Let's begin with a lysine. It sits on a helix of our target, a putative zinc-finger domain-containing protein from Pseudomonadota, where two glutamates of an antibody Fv meet its positive charge. Every structure and outcome here is a model's prediction, not an experimental result.

Here is the target: MMNCEQATQLLSVGMERKLKLKEQAELKMHLLICSGCRQFAQQVQQLRTIIRATKDSSDKPEEKK

And here is the starting antibody, numbered sequentially along each chain: VH: QVQLVQSGAEVKKPGASVKVSCKGSGYTFTDFFVHWVRQAPGQRLEWIGEILPKYNYKKYNQKFKGRVTLTVDISASTAYMELSSLRSEDTAVYYCARIFEGFFEVEQDDIWGQGTLVTVSS VL: DVVMTQSPLSLPVTPGEPASISCRSSQSLLESNGLSTLNWYLQKPGQSPQLLIYGISNRASGVPDRFSGSGSGTDFTLKISRVEAEDVGVYYCMQISISSITFGQGTKVEIK

Here is the predicted structure of the unmutated complex.
């Protein structure tokens, strides 16, 4: 089973490439038991949303909660 | 080709049990969650639970109050959903699925079984 | 549990015209202690559900670009820019988190 270092690394890598389904399943298992990594994953997801919304393709405000 | 193939339709009496099978092929069965979802006639889809074979991890929708048991036979690449103490309102199509959860971008789409009609009637 | 509420529940449409389906969650999908998102499915008569939109706004493989998803927080929308006859069926929003899945009531889209 994935440890916290591997989970946080994979969450960071997921900002740059698509995850494989096996990686997502392993990450989900870790996130089910680790609240610190869940909080980090939420932050990564929020940051990814902001980065994508600010790429040159939209006039709408990208902020969401 | 990746697919989930379910067992055939069942007709049961109230109080009986049913066990629906779901065989995965074309992928490493133990590496992915298998979800179970049902749909009563004219009703919304309802999540029953999930199992990850590799870790024997199971989570159930509390609405089923312990009537559902999820199991796997890893050697047969097959998941099972058993529902006990059947009632007429359990009449539904039961699906197994490998659901693309969408937390992160992944390279794969959903895979759904064809569905298994379970009819509970006296 | 997160409750998903769709509107409208029935949506008769004229081919060629736009359609819009709303989905509201009982709690924000990005603010709780769980990682969660929203997907859209189409279930055509007699078929298994098929994924249309994942992660709020991303089209699944093979889904035409007339389908788009948007939203944040608790309010989400599926739009079909020009409805075609093949688009009839029941549309479901689905909340998914690492611990649970819940579906909206469904929106039946049919040709009037």
């Amino acid at each position: 089973m994935m440890n916290c270092e591997q989970a946080t690394q994979l969450l960071s890598v997921g900002m740059e490439r698509k995850l494989k389904l096996k990686e997502q399943a392993e990450l989900k298992m870790h996130l089910l038991i680790c609240s610190g990594c869940r909080q980090f994953a939420q932050q990564v997801q929020q940051l990814r949303t902001i980065i994508r919304a600010t790429k040159d393709s939209s006039d709408k405000p990208e902020e969401k909660k | 080709q990746v697919q989930l193939v379910q067992s055939g339709a069942e007709v049961k009496k109230p109080g009986a049990s049913v066990k629906v099978s779901c065989k995965g092929s074309g992928y490493t069965f133990t590496d992915f969650f298998v979800h179970w979802v049902r749909q009563a006639p004219g009703q919304r889809l309802e999540w029953i639970g999930e199992i990850l074979p590799k870790y024997n991890y199971k989570k159930y929708n509390q609405k089923f109050k312990g009537r559902v048991t999820l199991t796997v036979d890893i050697s047969a690449s097959t998941a099972y959903m058993e529902l006990s103490s059947l009632r007429s309102e359990d009449t539904a199509v039961y699906y197994c699925a490998r659901i693309f959860e969408g937390f992160f971008e992944v390279e794969q789409d959903d895979i759904w079984g064809q569905g298994t009609l379970v009819t509970v009637s006296s | 549990d997160v409750v998903m509420t769709q509107s409208p529940l029935s949506l008769p449409v004229t081919p060629g015209e736009p359609a819009s389906i709303s989905c509201r969650s009982s709690q924000s999908l990005l603010e709780s202690n769980g990682l969660s998102t929203l997907n859209w499915y189409l279930q055509k008569p007699g078929q298994s559900p098929q994924l249309l939109i994942y992660g709020i706004s991303n089209r699944a493989s093979g889904v035409p670009d007339r389908f788009s998803g948007s939203g944040s927080g608790t309010d989400f929308t599926l739009k079909i820019s020009r409805v075609e006859a093949e688009d009839v069926g029941v549309y479901y929003c689905m909340q998914i988190s690492i611990s649970s899945i819940t579906f909206g009531q469904g929106t039946k889209v049919e040709i009037k």

That lysine is target Lys28, and its partners are heavy-chain Glu50 and Glu101. We compare each variant with the parent, the best design so far.

## Variant 1

With heavy-chain p.Val106Phe and light-chain p.Leu30Asp and p.Ile98Val, predicted binding is far weaker. In the parent, Val106 in CDR-H3 rests against target Leu19, Leu21 and Gln24, Ile98 meets target Lys28, Leu31 and Leu32, and Leu30 has no stable partner. The variant cannot be placed reliably, so we can't single out a cause.

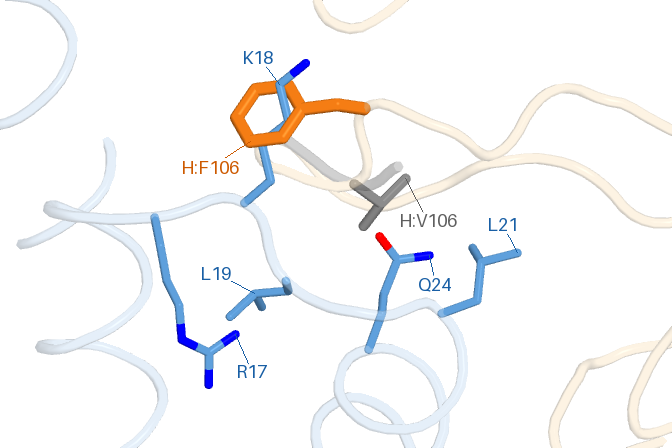
Heavy-chain p.Val106Phe overlaid on the parent's pose, old side chain gray and new orange, with target Leu19, Leu21 and Gln24 in blue. These views use one predicted model apiece and draw its polar contacts as dashes; only those that persist from model to model count as bonds in the text.

## Variant 2

All told, the variant with heavy-chain p.Leu52Tyr and light-chain p.Asn33Glu is predicted to bind more strongly. In CDR-H2, Tyr52 keeps leucine's contact with target Met29, reaches Ala25 and hydrogen-bonds to Glu26. Glu33 makes no lasting contact, so the ring is the likelier contributor. Both substitutions go forward.

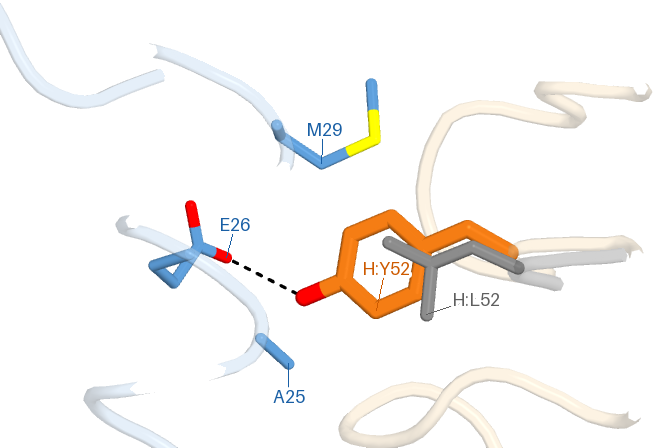
Heavy-chain p.Leu52Tyr with target Ala25, Glu26 and Met29.

## Variant 3

For heavy-chain p.Phe103Leu with light-chain p.Ser99Val, the predicted change in binding is negligible. Position 103 goes from grazing target Gln45 to a backbone hydrogen bond with it, while light-chain Leu35 loses that same partner, perhaps an even trade. Position 99 still only brushes target Leu32.

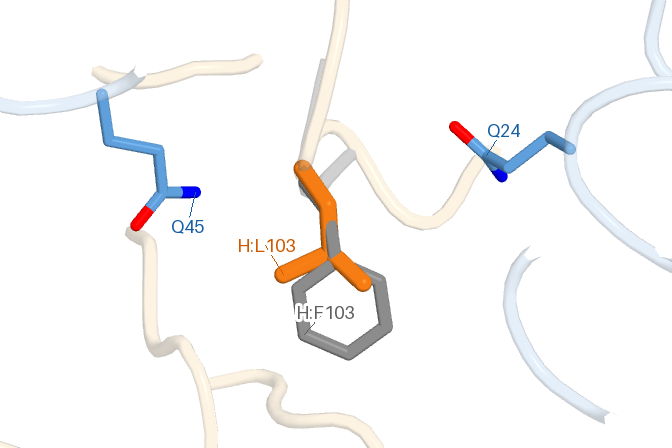
Heavy-chain p.Phe103Leu with target Gln24 and Gln45.

## Variant 4

Adding heavy-chain p.Gly102Ala and light-chain p.Ser99Asp should leave modelled binding much the same. Ala102 loses a faint contact with target Gln24, and Asp99 in CDR-L3 forms a salt bridge with target Arg38. Burying charges costs hydration, which may cancel the benefit.

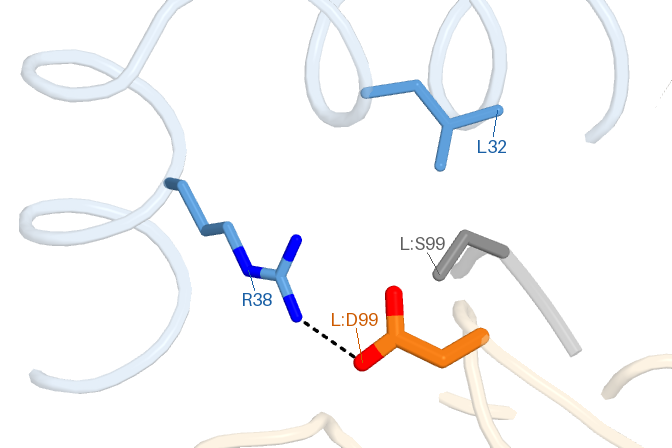
Light-chain p.Ser99Asp with target Leu32 and Arg38.

## Variant 5

With heavy-chain p.Asp31Glu and light-chain p.Gly34Gln, the antibody is expected to bind about as tightly. The longer acid in CDR-H1 keeps its charge and still lies against target Lys22. Gln34 finds no regular partner where glycine skims target Arg38 and Gln42.

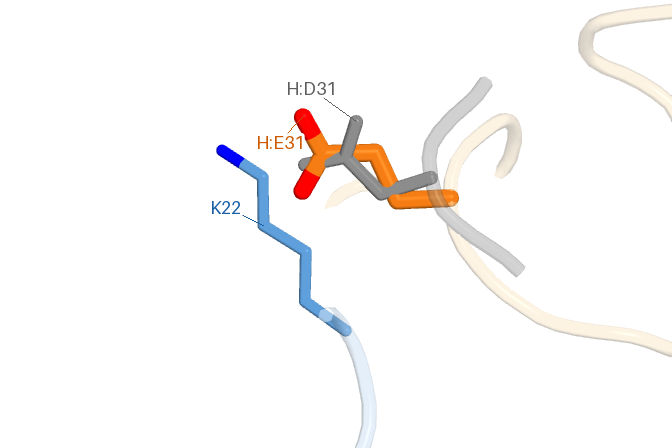
Heavy-chain p.Asp31Glu beside target Lys22.

## Variant 6

Overall, the heavy-chain p.Phe32Trp, light-chain p.Ile98Phe variant is predicted to bind much like the parent. Trp32 extends from target Leu21 to Gln24 and Ala25, and Phe98 keeps isoleucine's partners. However, heavy-chain Glu107 loses its backbone hydrogen bond to target Leu19, possibly offsetting the extra packing.

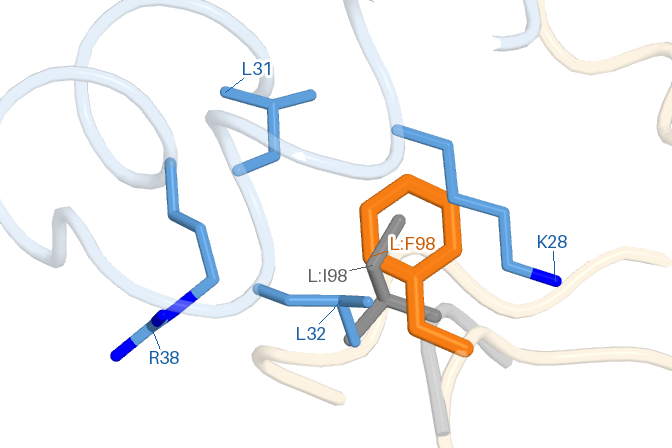
Light-chain p.Ile98Phe with target Lys28, Leu31 and Leu32.

## Variant 7

For heavy-chain p.Asp109Tyr with light-chain p.Gly34Trp, computed binding shows little change. Trp34 lies against target Arg38, which glycine hardly reaches. Meanwhile, heavy-chain positions 109 and 100 both let go of target Leu21, so gains and losses may balance.

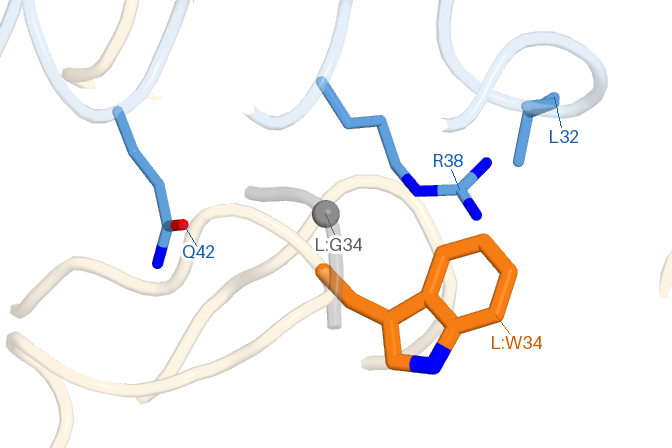
Light-chain p.Gly34Trp near target Arg38 and Gln42.

## Variant 8

Adding heavy-chain p.Phe33Asp with light-chain p.Gly34Thr and p.Leu35Gln is expected to make binding far weaker. In the parent, Phe33 covers target Ala25, Lys28 and Met29, Leu35 covers target Ala41, Gln42 and Gln45, and Gly34 scarcely makes contact. Turning two hydrophobic contacts polar is a plausible cause, but we have no trustworthy pose to check.

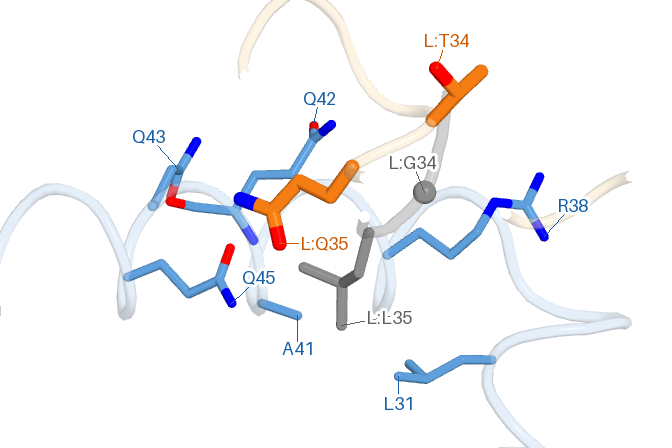
Light-chain p.Leu35Gln and p.Gly34Thr overlaid on the parent's pose, with target Arg38, Ala41, Gln42 and Gln45.

## Variant 9

With heavy-chain p.Phe32Pro, p.Glu50Asp and p.Glu107Trp, the antibody is predicted to bind far less tightly. In the parent, these positions respectively touch target Leu21, pair with Lys28 and bond to the Leu19 backbone. Proline might distort its loop, aspartate fall short, or tryptophan crowd its neighbours. Without a dependable pose, those remain guesses.

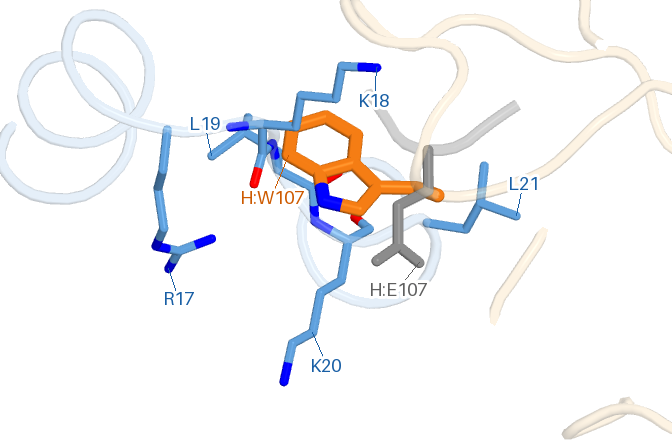
Heavy-chain p.Glu107Trp overlaid on the parent's pose, with target Lys18, Leu19 and Leu21.

## Variant 10

On balance, the light-chain p.Gly34Tyr and p.Ser99Pro variant has about the parent's predicted affinity. Two glancing contacts become fuller: Tyr34 with target Arg38, and Pro99 with target Leu32. Heavy-chain Val106 loses target Gln24, though, and again reaching Arg38 brings no net gain.

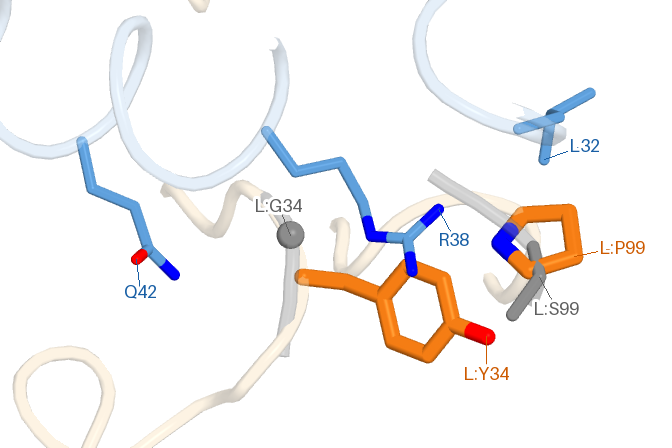
Light-chain p.Gly34Tyr and p.Ser99Pro with target Leu32, Arg38 and Gln42.

## Variant 11

For light-chain p.Ser32Phe and p.Ile98Tyr, the predicted change in binding is a decrease. Position 32 loses its backbone hydrogen bond to target Gln42. Tyr98 keeps target Leu31 and Leu32 but gives up Lys28. Either loss could matter.

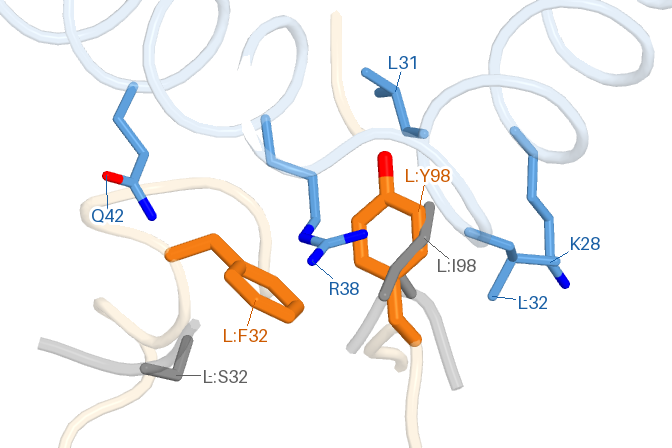
Light-chain p.Ile98Tyr and p.Ser32Phe with target Lys28, Leu31, Leu32 and Gln42.

## Variant 12

Adding heavy-chain p.Phe32Trp and p.Asp109Tyr should make little difference to computed binding. Tryptophan again adds target Gln24 and Ala25, while position 109 leaves target Leu21. Heavy-chain Glu107 also loses its backbone bond to target Leu19, as in variant 6, suggesting that the larger ring has a price.

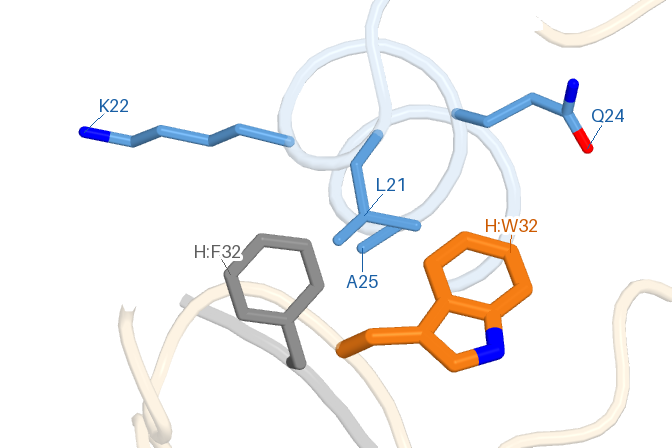
Heavy-chain p.Phe32Trp with target Leu21, Gln24 and Ala25.

## Variant 13

With heavy-chain p.Tyr52Phe and p.Lys58Thr and light-chain p.Glu33Asn, the antibody is predicted to bind more tightly than the parent, still variant 2. Phe52 keeps target Ala25 and Met29 without bonding to Glu26, so the hydroxyl seems dispensable. The restored Asn33 makes a backbone hydrogen bond to target Gln42, and position 58 has no consistent contact before or after. We can't divide the credit, and all three go forward.

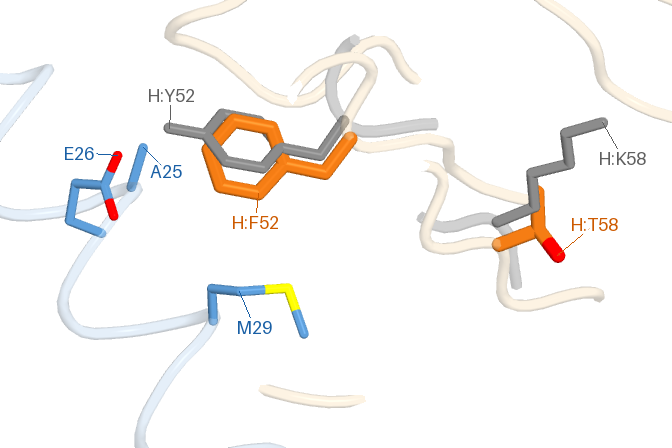
Heavy-chain p.Tyr52Phe and p.Lys58Thr with target Ala25, Glu26 and Met29.

## Variant 14

All told, the heavy-chain p.Tyr57Met and p.Val106Tyr variant is modelled as binding about equally well. Met57 keeps target Met29 and Leu32, and Tyr106 keeps target Leu19 and Gln24. Notice that a ring fits at 106 here, so bulk there may not explain variant 1.

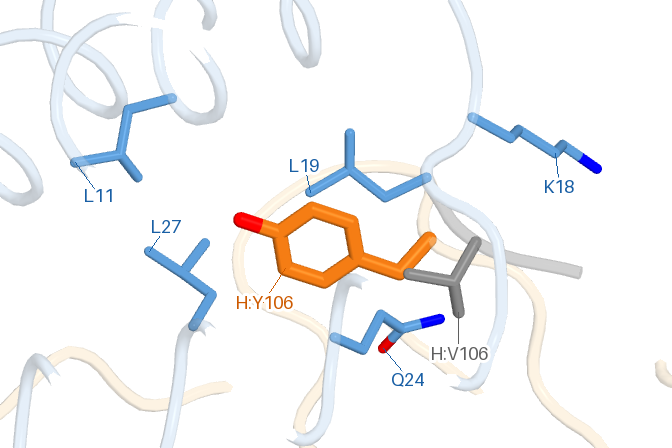
Heavy-chain p.Val106Tyr with target Leu19, Gln24 and Leu27.

## Variant 15

For heavy-chain p.Phe100Leu and p.Gln108Gly, predicted binding shows an increase. Their own contacts don't explain it: position 100 still leans on target Leu21, and 108 still grazes it. Smaller side chains may let CDR-H3 settle differently, since its Phe103 gains target Val44 and Gln45, although its Glu105 loses a salt bridge to target Arg52. This becomes the parent.

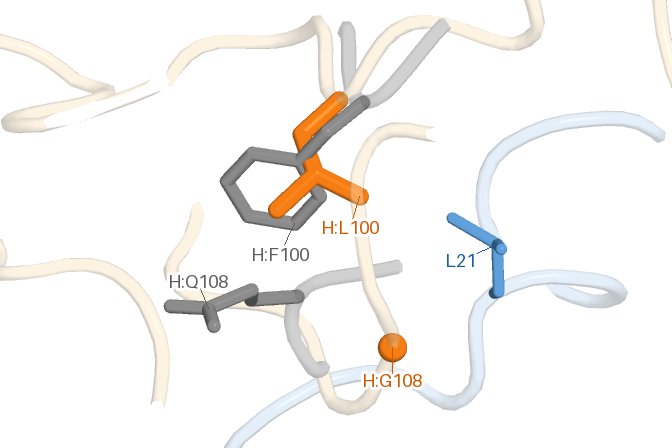
Heavy-chain p.Phe100Leu and p.Gln108Gly beside target Leu21.

## Variant 16

Adding heavy-chain p.Phe33Asp and p.Glu105Ile is predicted to make binding far weaker. Asp33 gains a salt bridge to target Lys28 but surrenders the ring's packing against Ala25, Lys28 and Leu32. Ile105 retains the backbone bond to target Leu19 and adds contacts with Lys18 and Arg48. Both variants carrying Asp33 fare badly, which implicates the lost ring, though neither isolates it.

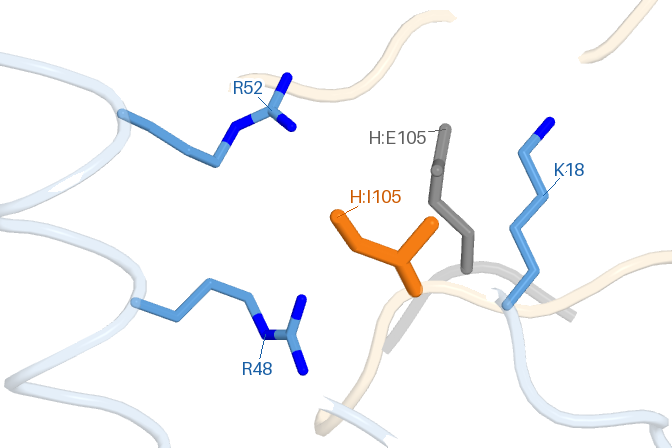
Heavy-chain p.Glu105Ile with target Lys18, Arg48 and Arg52.

## What this target wants

Our best design is variant 15, predicted to bind far better than the start. It carries heavy-chain p.Leu52Phe, p.Lys58Thr, p.Phe100Leu and p.Gln108Gly, with the original light chain.

Here is its sequence: VH: QVQLVQSGAEVKKPGASVKVSCKGSGYTFTDFFVHWVRQAPGQRLEWIGEIFPKYNYTKYNQKFKGRVTLTVDISASTAYMELSSLRSEDTAVYYCARILEGFFEVEGDDIWGQGTLVTVSS VL: DVVMTQSPLSLPVTPGEPASISCRSSQSLLESNGLSTLNWYLQKPGQSPQLLIYGISNRASGVPDRFSGSGSGTDFTLKISRVEAEDVGVYYCMQISISSITFGQGTKVEIK

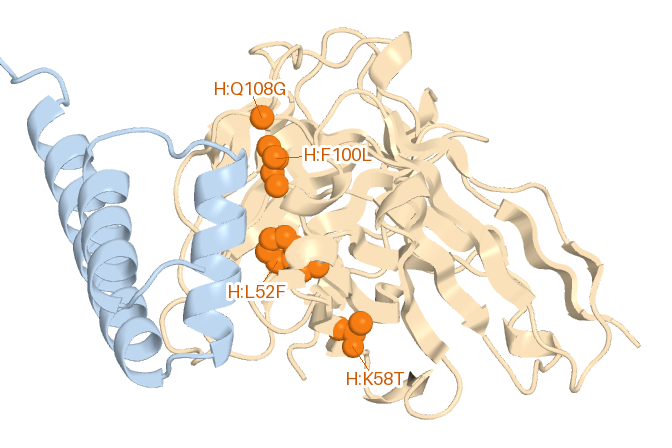
The final complex, target pale blue and antibody pale orange, with side chains that differ from the start as orange spheres.

So what do the predictions favor? Around target Ala25, Met29 and Leu32, they favor hydrophobic cover: rings at heavy-chain 33 and 52, and tyrosine or methionine at 57. Beside these, heavy-chain Glu50 and Glu101 pair with target Lys28, while heavy-chain Lys54 and Tyr55 engage target Glu26.

In CDR-H3, the favored design has Phe104 against target Leu11, Met15 and Leu19, backbone bonds from 105 and 107 to target Leu19, and the smaller pair Leu100 and Gly108. Light-chain Leu35 and Ile98 add nonpolar packing around target Leu31, and the CDR-L1 backbone bonds to target Gln42.

The predictions disfavor combinations that make heavy-chain 33 or light-chain 35 polar, disturb heavy-chain 32, 50 and 107 together, or put rings at both light-chain 32 and 98. The trio in variant 1 is also best avoided. Extra contacts with target Arg38 bring no clear gain, so when you see a new contact, always ask what the interface gives up for it.